# Minibinder edits against a Parcubacteria holo-[acyl-carrier-protein] synthase

Target sequence (possibly one domain of the enzyme): MKSIGIDIVEVKRFRNVPYKKGSVFYSKIFSDAEIKYCLSKDDPYPHFAARFAAKEAVLKCLKSTIYKIKEVEILNDKKGVPFVRLHGRKSLVVSRFLISLSHTKDQAAAIAFLQ

Starting binder: DNDEIKKNAVEFILSLLDGMGAEEFLSAFGLDIKKISLEEIELFKKVILKLLRQNNVSESVIKKAESRLDEIRREVKAAQ

Folding the sequences together gives this model.
């Protein structure tokens, strides 16, 4: 069954809680790989917000409350195309998601499609 | 496989753009035409167009999708 989700997030939710190593706030939301990716950017906060929006969009597609937000990973391939990895899920489930995310200085948005 | 999923996603998104007015379209995504800001709708437009481009949709189809999204933006403005 096809499912689609979208989420829009204000960047200030993350900018107002600046990242520090060992942050409980960030470690509850993002995997180490996601944190490393976002910190590699000149301004990491729009990227944190965009990944948060993408995770929320994916969760909307799943209709399940058993997944924690951290268990939905938003990663990039070599071409910079985003993809989804669910912790403990087979690659078939991962391949069934198509996602896109973008941001401005102040807002981030993401869309997720599940076949 | 991945190619079929991409085609299905693109087709579904394009069908929503063609088949609905702005209120119905936004409602399909859980968005309220009276509450969404113009900045939010512009970002939503960018995300949809980026999805299409990342999935090998032709520029003529992207141009039509962009035109439809611009119509939706105008309807949002008129509704507020």
């Amino acid at each position: 069954m096809k499912s689609i989700g979208i989420d829009i997030v204000e960047v200030k939710r993350f900018r107002n809680v600046p990242y520090k190593k060992g942050s409980v706030f960030y470690s509850k939301i993002f995997s180490d790989a996601e944190i490393k990716y976002c910190l590699s950017k000149d301004d990491p906060y729009p990227h944190f917000a965009a990944r948060f929006a993408a995770k929320e969009a994916v969760l909307k597609c799943l209709k399940s409350t058993i997944y924690k937000i951290k268990e939905v990973e938003i990663l990039n391939d070599k071409k910079g195309v985003p993809f989804v990895r669910l912790h403990g899920r087979k690659s078939l489930v991962v391949s069934r998601f198509l996602i896109s995310l973008s941001h401005t200085k102040d807002q981030a948005a993401a869309i997720a499609f599940l076949q | 496989d991945n190619d079929e999923i991409k085609k299905n996603a693109v087709e579904f998104i394009l069908s929503l753009l063609d088949g609905m007015g702005a209120e119905e379209f936004l409602s399909a995504f859980g968005l309220d035409i009276k509450k969404i800001s113009l900045e939010e709708i512009e970002l939503f437009k960018k995300v949809i167009l980026k999805l299409l481009r990342q999935n090998n949709v032709s520029e003529s189809v992207i141009k039509k999708a962009e035109s439809r999204l611009d119509e939706i933006r105008r309807e949002v403005k008129a509704a507020q």

All structures and binding effects here are computed predictions, and none has been measured.

## 1. Lys6→Arg

With Lys6→Arg, the binder is predicted to closely track the template, meaning the best design so far (here, the starting binder). Both side chains rest against target Leu98 from helix 1, so one long, positive residue seems to serve as well as the other. Lys6 stays.

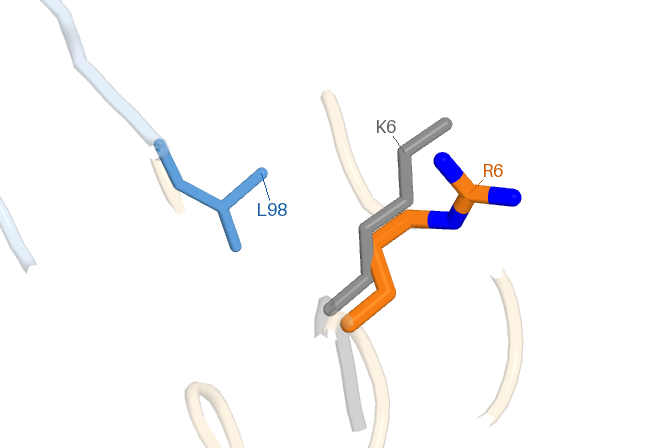
Lys6→Arg beside target Leu98, with the old side chain gray, the new one orange and target residues blue. These views use one predicted model apiece and draw its polar contacts as dashes; the text counts only contacts that most of the models share.

## 2. Val47→Asn

The predicted call on Val47→Asn is reduced binding. In helix 3, Val47 packs against target Leu101, Ser102, Ala109 and Ile111, and has a backbone hydrogen bond to Ser100. The mutant cannot be placed reliably, perhaps because a polar amide suits this largely nonpolar strand surface poorly. Val47 stays.

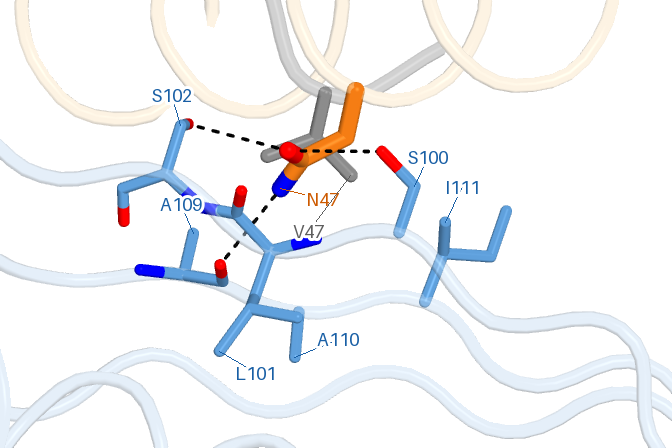
Val47→Asn with target Ser100 to Ser102 and Ala109 to Ile111.

## 3. Lys50→Val

The binder bearing Lys50→Val is expected to bind more tightly than the template. This helix 3 lysine hydrogen-bonds to the backbone of target Leu101, whereas valine only grazes Ser100. The local contacts don't explain the gain, though binder Ile5 newly reaches target Phe97 and Leu114, and binder Ile13 reaches Phe113. This mutant becomes the template.

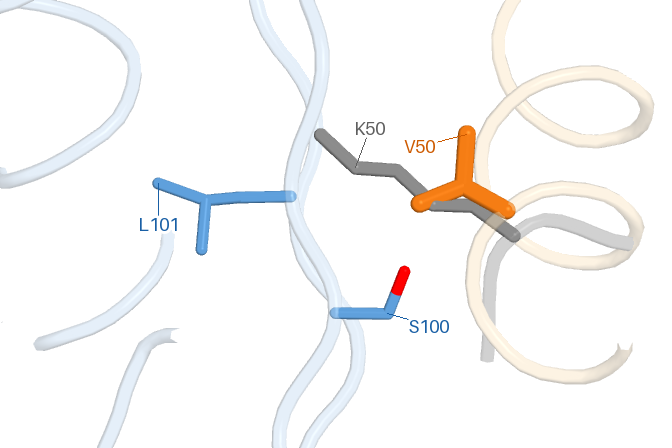
Lys50→Val near target Ser100 and Leu101.

## 4. Asn8→Asp, Leu14→Phe, Asn55→Ser

With Asn8→Asp, Leu14→Phe and Asn55→Ser in place, modelled binding is far better. In helix 1, Asn8 only brushes target Met1 and Gln115, but Asp8 forms a salt bridge with Lys2, hydrogen-bonds to Gln115 and packs against Phe113. Position 14 has no lasting target contact either way, and Ser55 loosens asparagine's contact with target Leu98.

The new charge pair is an appealing explanation, but no edit is tested alone. All three enter the template.

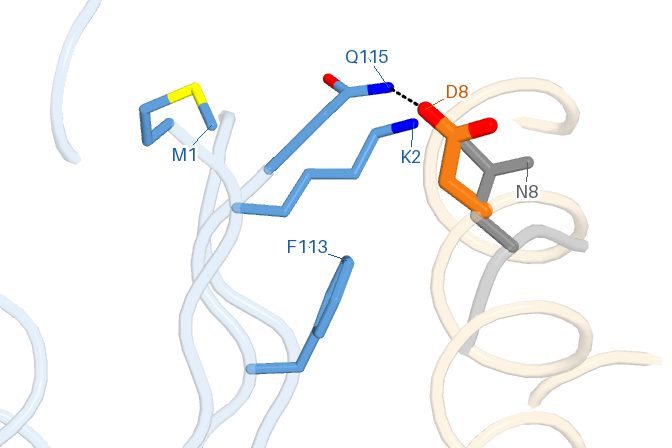
Asn8→Asp with target Met1, Lys2, Phe113 and Gln115.

## 5. Phe29→Tyr

A binder that includes Phe29→Tyr is predicted to underperform the template. Either ring covers target Ile4 and Ile6 from helix 2, but the added hydroxyl may be unwelcome beside these hydrocarbon side chains. Binder Glu40 also loses its hydrogen bond to target Gln107. Phe29 stays.

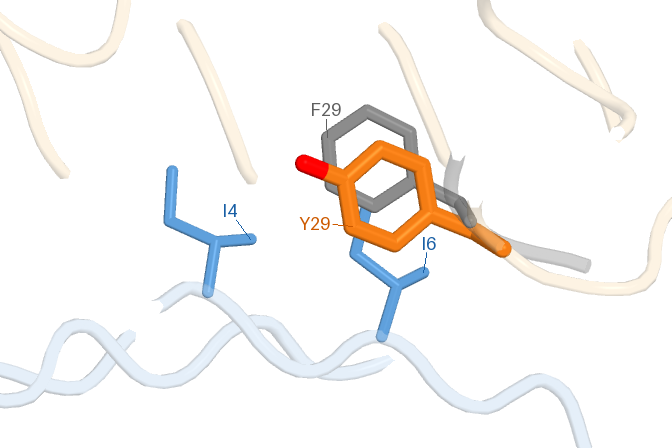
Phe29→Tyr against target Ile4 and Ile6.

## 6. Ala9→Leu

For Ala9→Leu, the prediction is weaker binding. Ala9 in helix 1 sits against target Phe113, and leucine keeps that contact while adding Leu98. Binder Gln54 also gains a hydrogen bond to the backbone of target Ile99. Those additions don't account for a loss, though leucine may be too bulky for a close fit. Ala9 stays.

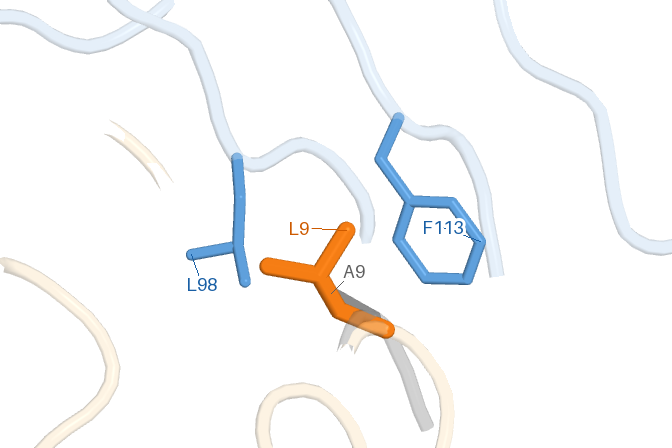
Ala9→Leu beside target Leu98 and Phe113.

## 7. Glu4→Asp

The binder carrying Glu4→Asp is expected to bind about as tightly as the template. Both acids only skim target Gln115 from helix 1, so shortening the side chain probably changes little. Glu4 stays.

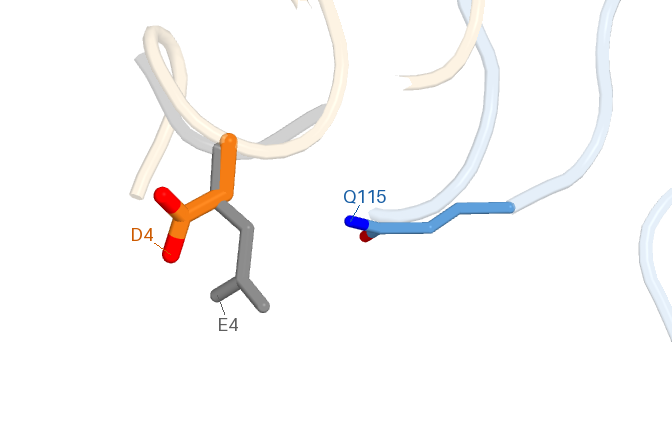
Glu4→Asp near target Gln115.

## 8. Val47→Ile, Ile48→Val, Leu51→Phe

With Val47→Ile, Ile48→Val and Leu51→Phe in helix 3, modelled binding is worse. Ile47 reaches target Ile6 but loses the backbone hydrogen bond to Ser100. Phe51 trades target Ile99 for Phe113, and position 48 remains peripheral.

Binder Leu43 also loses target Ser102 and His103, and the Glu40 bond to target Gln107 disappears. Extra bulk may unseat the helix, though no single edit can be blamed. None is kept.

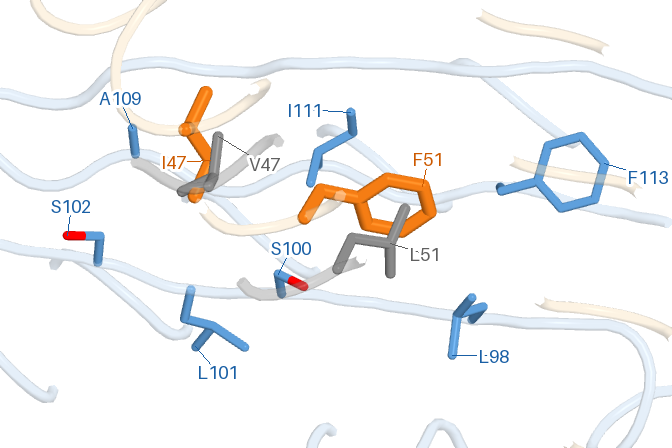
Val47→Ile and Leu51→Phe among target residues including Leu98, Ser100, Ile111 and Phe113.

## 9. Ile5→Leu, Lys46→Glu, Val47→Glu

With Ile5→Leu, Lys46→Glu and Val47→Glu included, the binder is predicted to fall far behind the template. Ile5 normally nestles among target Arg96, Phe97, Leu98, Phe113 and Gln115, while Lys46 leans on Ser102. The mutant has no dependable bound arrangement. Burying an acid at 47 could be costly, in keeping with the asparagine result, but the other edits may contribute. The template stands.

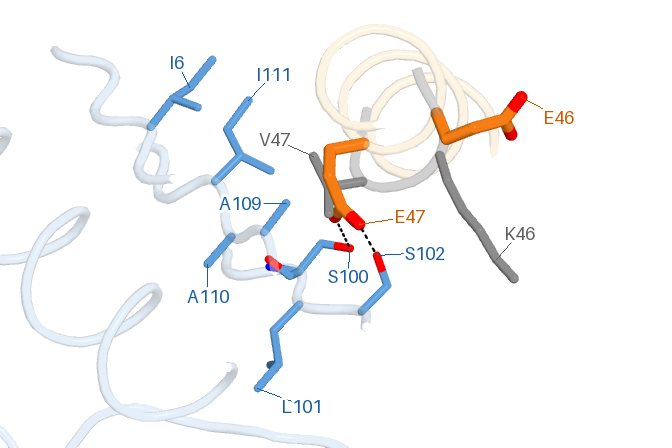
Val47→Glu and Lys46→Glu near target residues including Ser100, Ser102, Ala109 and Ile111.

## 10. Glu4→Val, Phe29→Tyr, Glu39→Lys

The predicted call on Glu4→Val, Phe29→Tyr and Glu39→Lys is sharply reduced binding. In the template, Glu39 of helix 3 hydrogen-bonds to target Thr104 and touches Gln107, despite lying near the like-charged Asp106. Lysine might relieve that repulsion, but the mutant yields no trustworthy complex in which to check. Tyr29 is already unfavorable alone, and the other edits' shares are unknown. All are dropped.

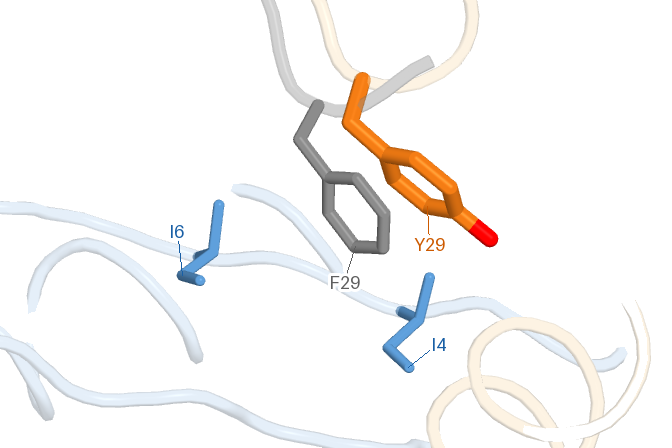
Phe29→Tyr near target Ile4 and Ile6, with the mutant laid onto the template's pose.

## 11. Leu51→Trp

The binder bearing Leu51→Trp is expected to bind far less tightly than the template. Leu51 lies across target Leu98, Ile99, Ser100 and Ile111. Tryptophan gives up Ile99 and reaches Ile4 and Phe113, while binder Leu43 loses target Ser102 and binder Val50 loses Ser100. The big ring may prop helix 3 away from the strands, which also fits the mutant containing Phe51. Leu51 stays.

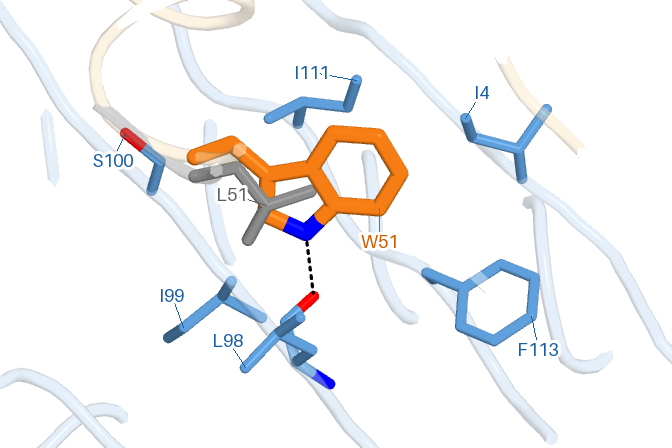
Leu51→Trp with target Ile4, Leu98, Ile99, Ser100, Ile111 and Phe113.

## 12. Phe44→Ile

With Phe44→Ile in place, modelled binding improves. Phenylalanine meets target Ile6 from helix 3, while isoleucine meets both Ile6 and Ile8. The smaller, branched side chain probably meshes better with this aliphatic patch than a flat ring does. Ile44 joins the template.

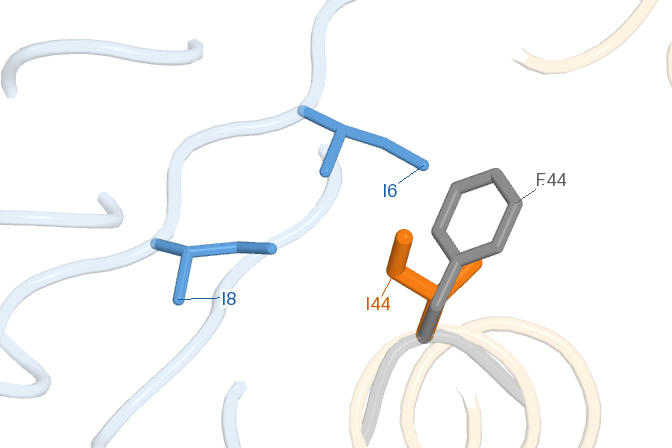
Phe44→Ile against target Ile6 and Ile8.

## 13. Ala9→Ser

A binder that includes Ala9→Ser is predicted to do far worse than the template. Serine still touches target Phe113, but binder Glu40 loses its hydrogen bond to target Gln107. The hydroxyl may be buried without a partner, and serine also favors helices less than alanine does. Together with the leucine result, this suggests a site that needs something both small and nonpolar. Ala9 stays.

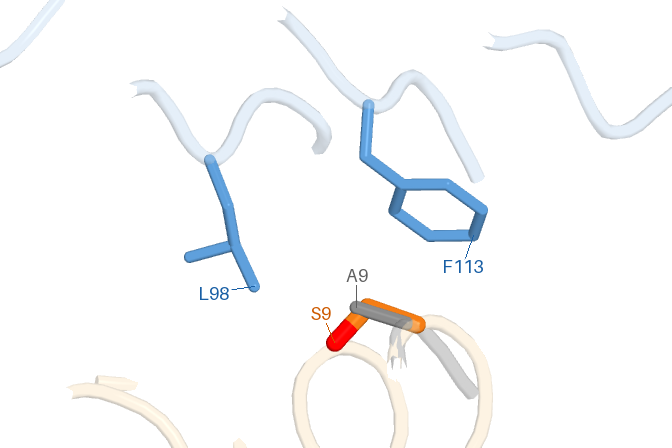
Ala9→Ser beside target Leu98 and Phe113.

## 14. Leu43→Ile, Val47→Met, Gln54→Arg

For Leu43→Ile, Val47→Met and Gln54→Arg, the prediction is much weaker binding. Ile43 loses leucine's contacts with target Ser102, His103 and Ala108, and Met47 loses valine's with Leu101 and Ser102. Position 54 only brushes the target around Val81 and Pro82 either way. Helix 3 appears to lose its close fit even though 43 and 47 remain hydrophobic, but the edits cannot be separated. None is kept.

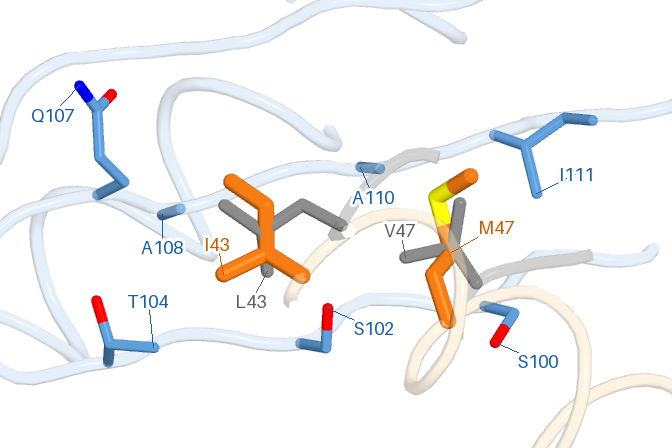
Val47→Met and Leu43→Ile among target residues including Ser100, Ser102, Thr104, Gln107 and Ile111.

## 15. Val50→Arg

The binder carrying Val50→Arg is expected to bind about as tightly as the template. Arginine keeps valine's contact with target Ser100 and restores the hydrogen bond to the Leu101 backbone, while binder Lys46 loses target Ser102. Since arginine matches valine, length or positive charge alone is unlikely to explain lysine's poorer showing. Val50 stays.

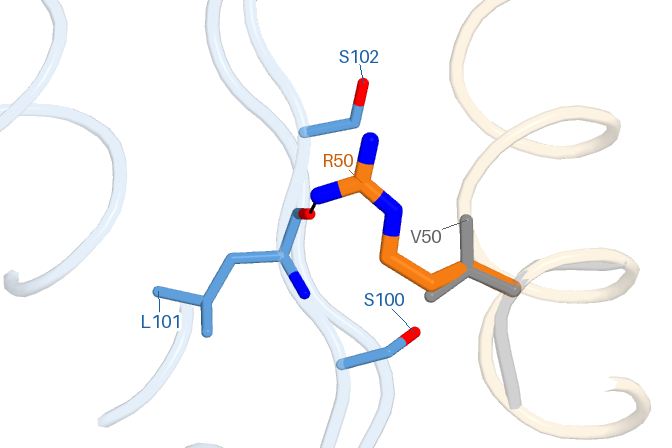
Val50→Arg with target Ser100, Leu101 and Ser102.

## 16. Asp8→Tyr, Phe29→His, Leu43→Tyr

With Asp8→Tyr, Phe29→His and Leu43→Tyr in place, modelled binding is far worse, and the binder's placement is uncertain. Tyr8 cannot form the salt bridge to target Lys2, His29 brings polarity to the spot facing Ile4 and Ile6, and Tyr43 may be too large for leucine's niche by His103 and Ala109. Any of these could contribute. The template is unchanged.

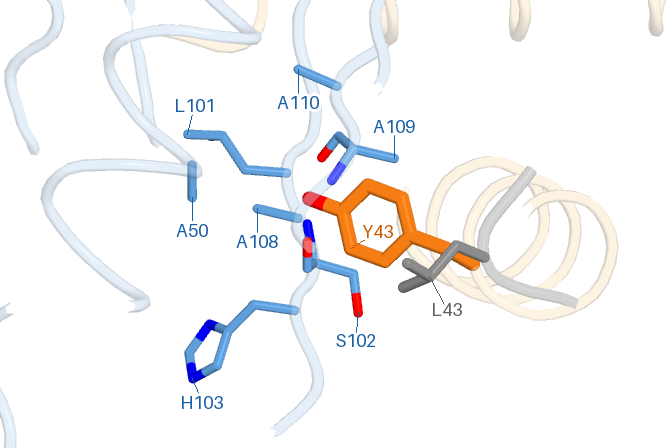
Leu43→Tyr near target Ala50, Leu101 to His103 and Ala108 to Ala110, with the mutant laid onto the template's pose.

## 17. Asn2→Asp, Val47→Ala, Leu51→Val

With Asn2→Asp, Val47→Ala and Leu51→Val included, the binder is predicted to trail the template badly. Ala47 keeps the backbone hydrogen bond to target Ser100 but packs only against Ile111, and Val51 hardly reaches Leu98, Ser100 or Ile111. In the opening loop, position 2 loses a faint contact with target Ser95. The smaller side chains probably leave the interface underfilled, though their separate effects are unknown. None is kept.

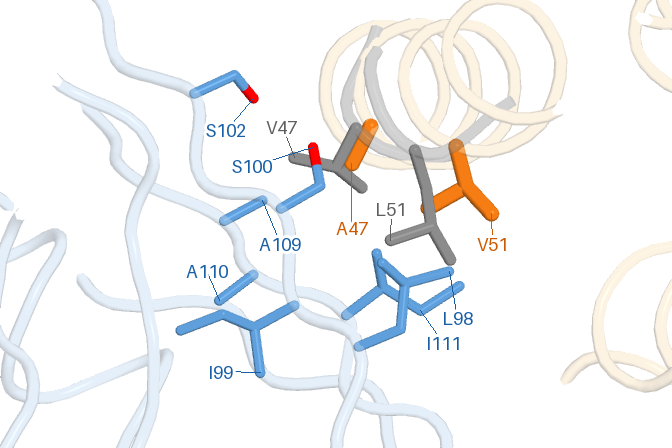
Val47→Ala and Leu51→Val with target residues including Leu98, Ser100, Ala109 and Ile111.

## The best design and what the target wants

The best design is mutant 12, carrying Asn8→Asp, Leu14→Phe, Phe44→Ile, Lys50→Val and Asn55→Ser. It has a confidently modelled interface and is predicted to bind far better than the starting binder.

Final binder: DNDEIKKDAVEFIFSLLDGMGAEEFLSAFGLDIKKISLEEIELIKKVILVLLRQSNVSESVIKKAESRLDEIRREVKAAQ

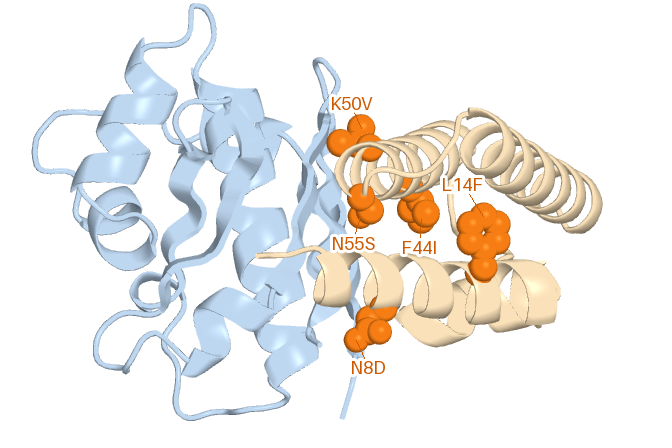
The final complex, with the target pale blue, the binder pale orange and side chains that differ from the start as orange spheres.

The predictions favor closely fitted nonpolar side chains against the target's strands. In binder helix 3, that means Leu43 by target Ser102 and His103, Ile44 against Ile6 and Ile8, Val47 over Ala109 and Ile111, and Leu51 by Leu98 and Ile111. Position 50 accepts valine or arginine. In helix 1, Ile5, a small Ala9 and Phe12 gather around target Phe113, while Phe29 in helix 2 covers target Ile4 and Ile6.

Around that core, the favored design pairs binder Asp8 with target Lys2 and Gln115, and binder Glu40 with target Gln107, though neither residue's contribution is isolated. Binder positions 4 and 6 tolerate the conservative swaps tried.

The predictions argue against added polarity at binder positions 9, 29 and 47, and against extra bulk at 9 and 51. Shrinking 47 and 51 together also looks unfavorable. Several mutants reach new target residues and still fare worse, so judge an edit by how well the whole interface stays seated.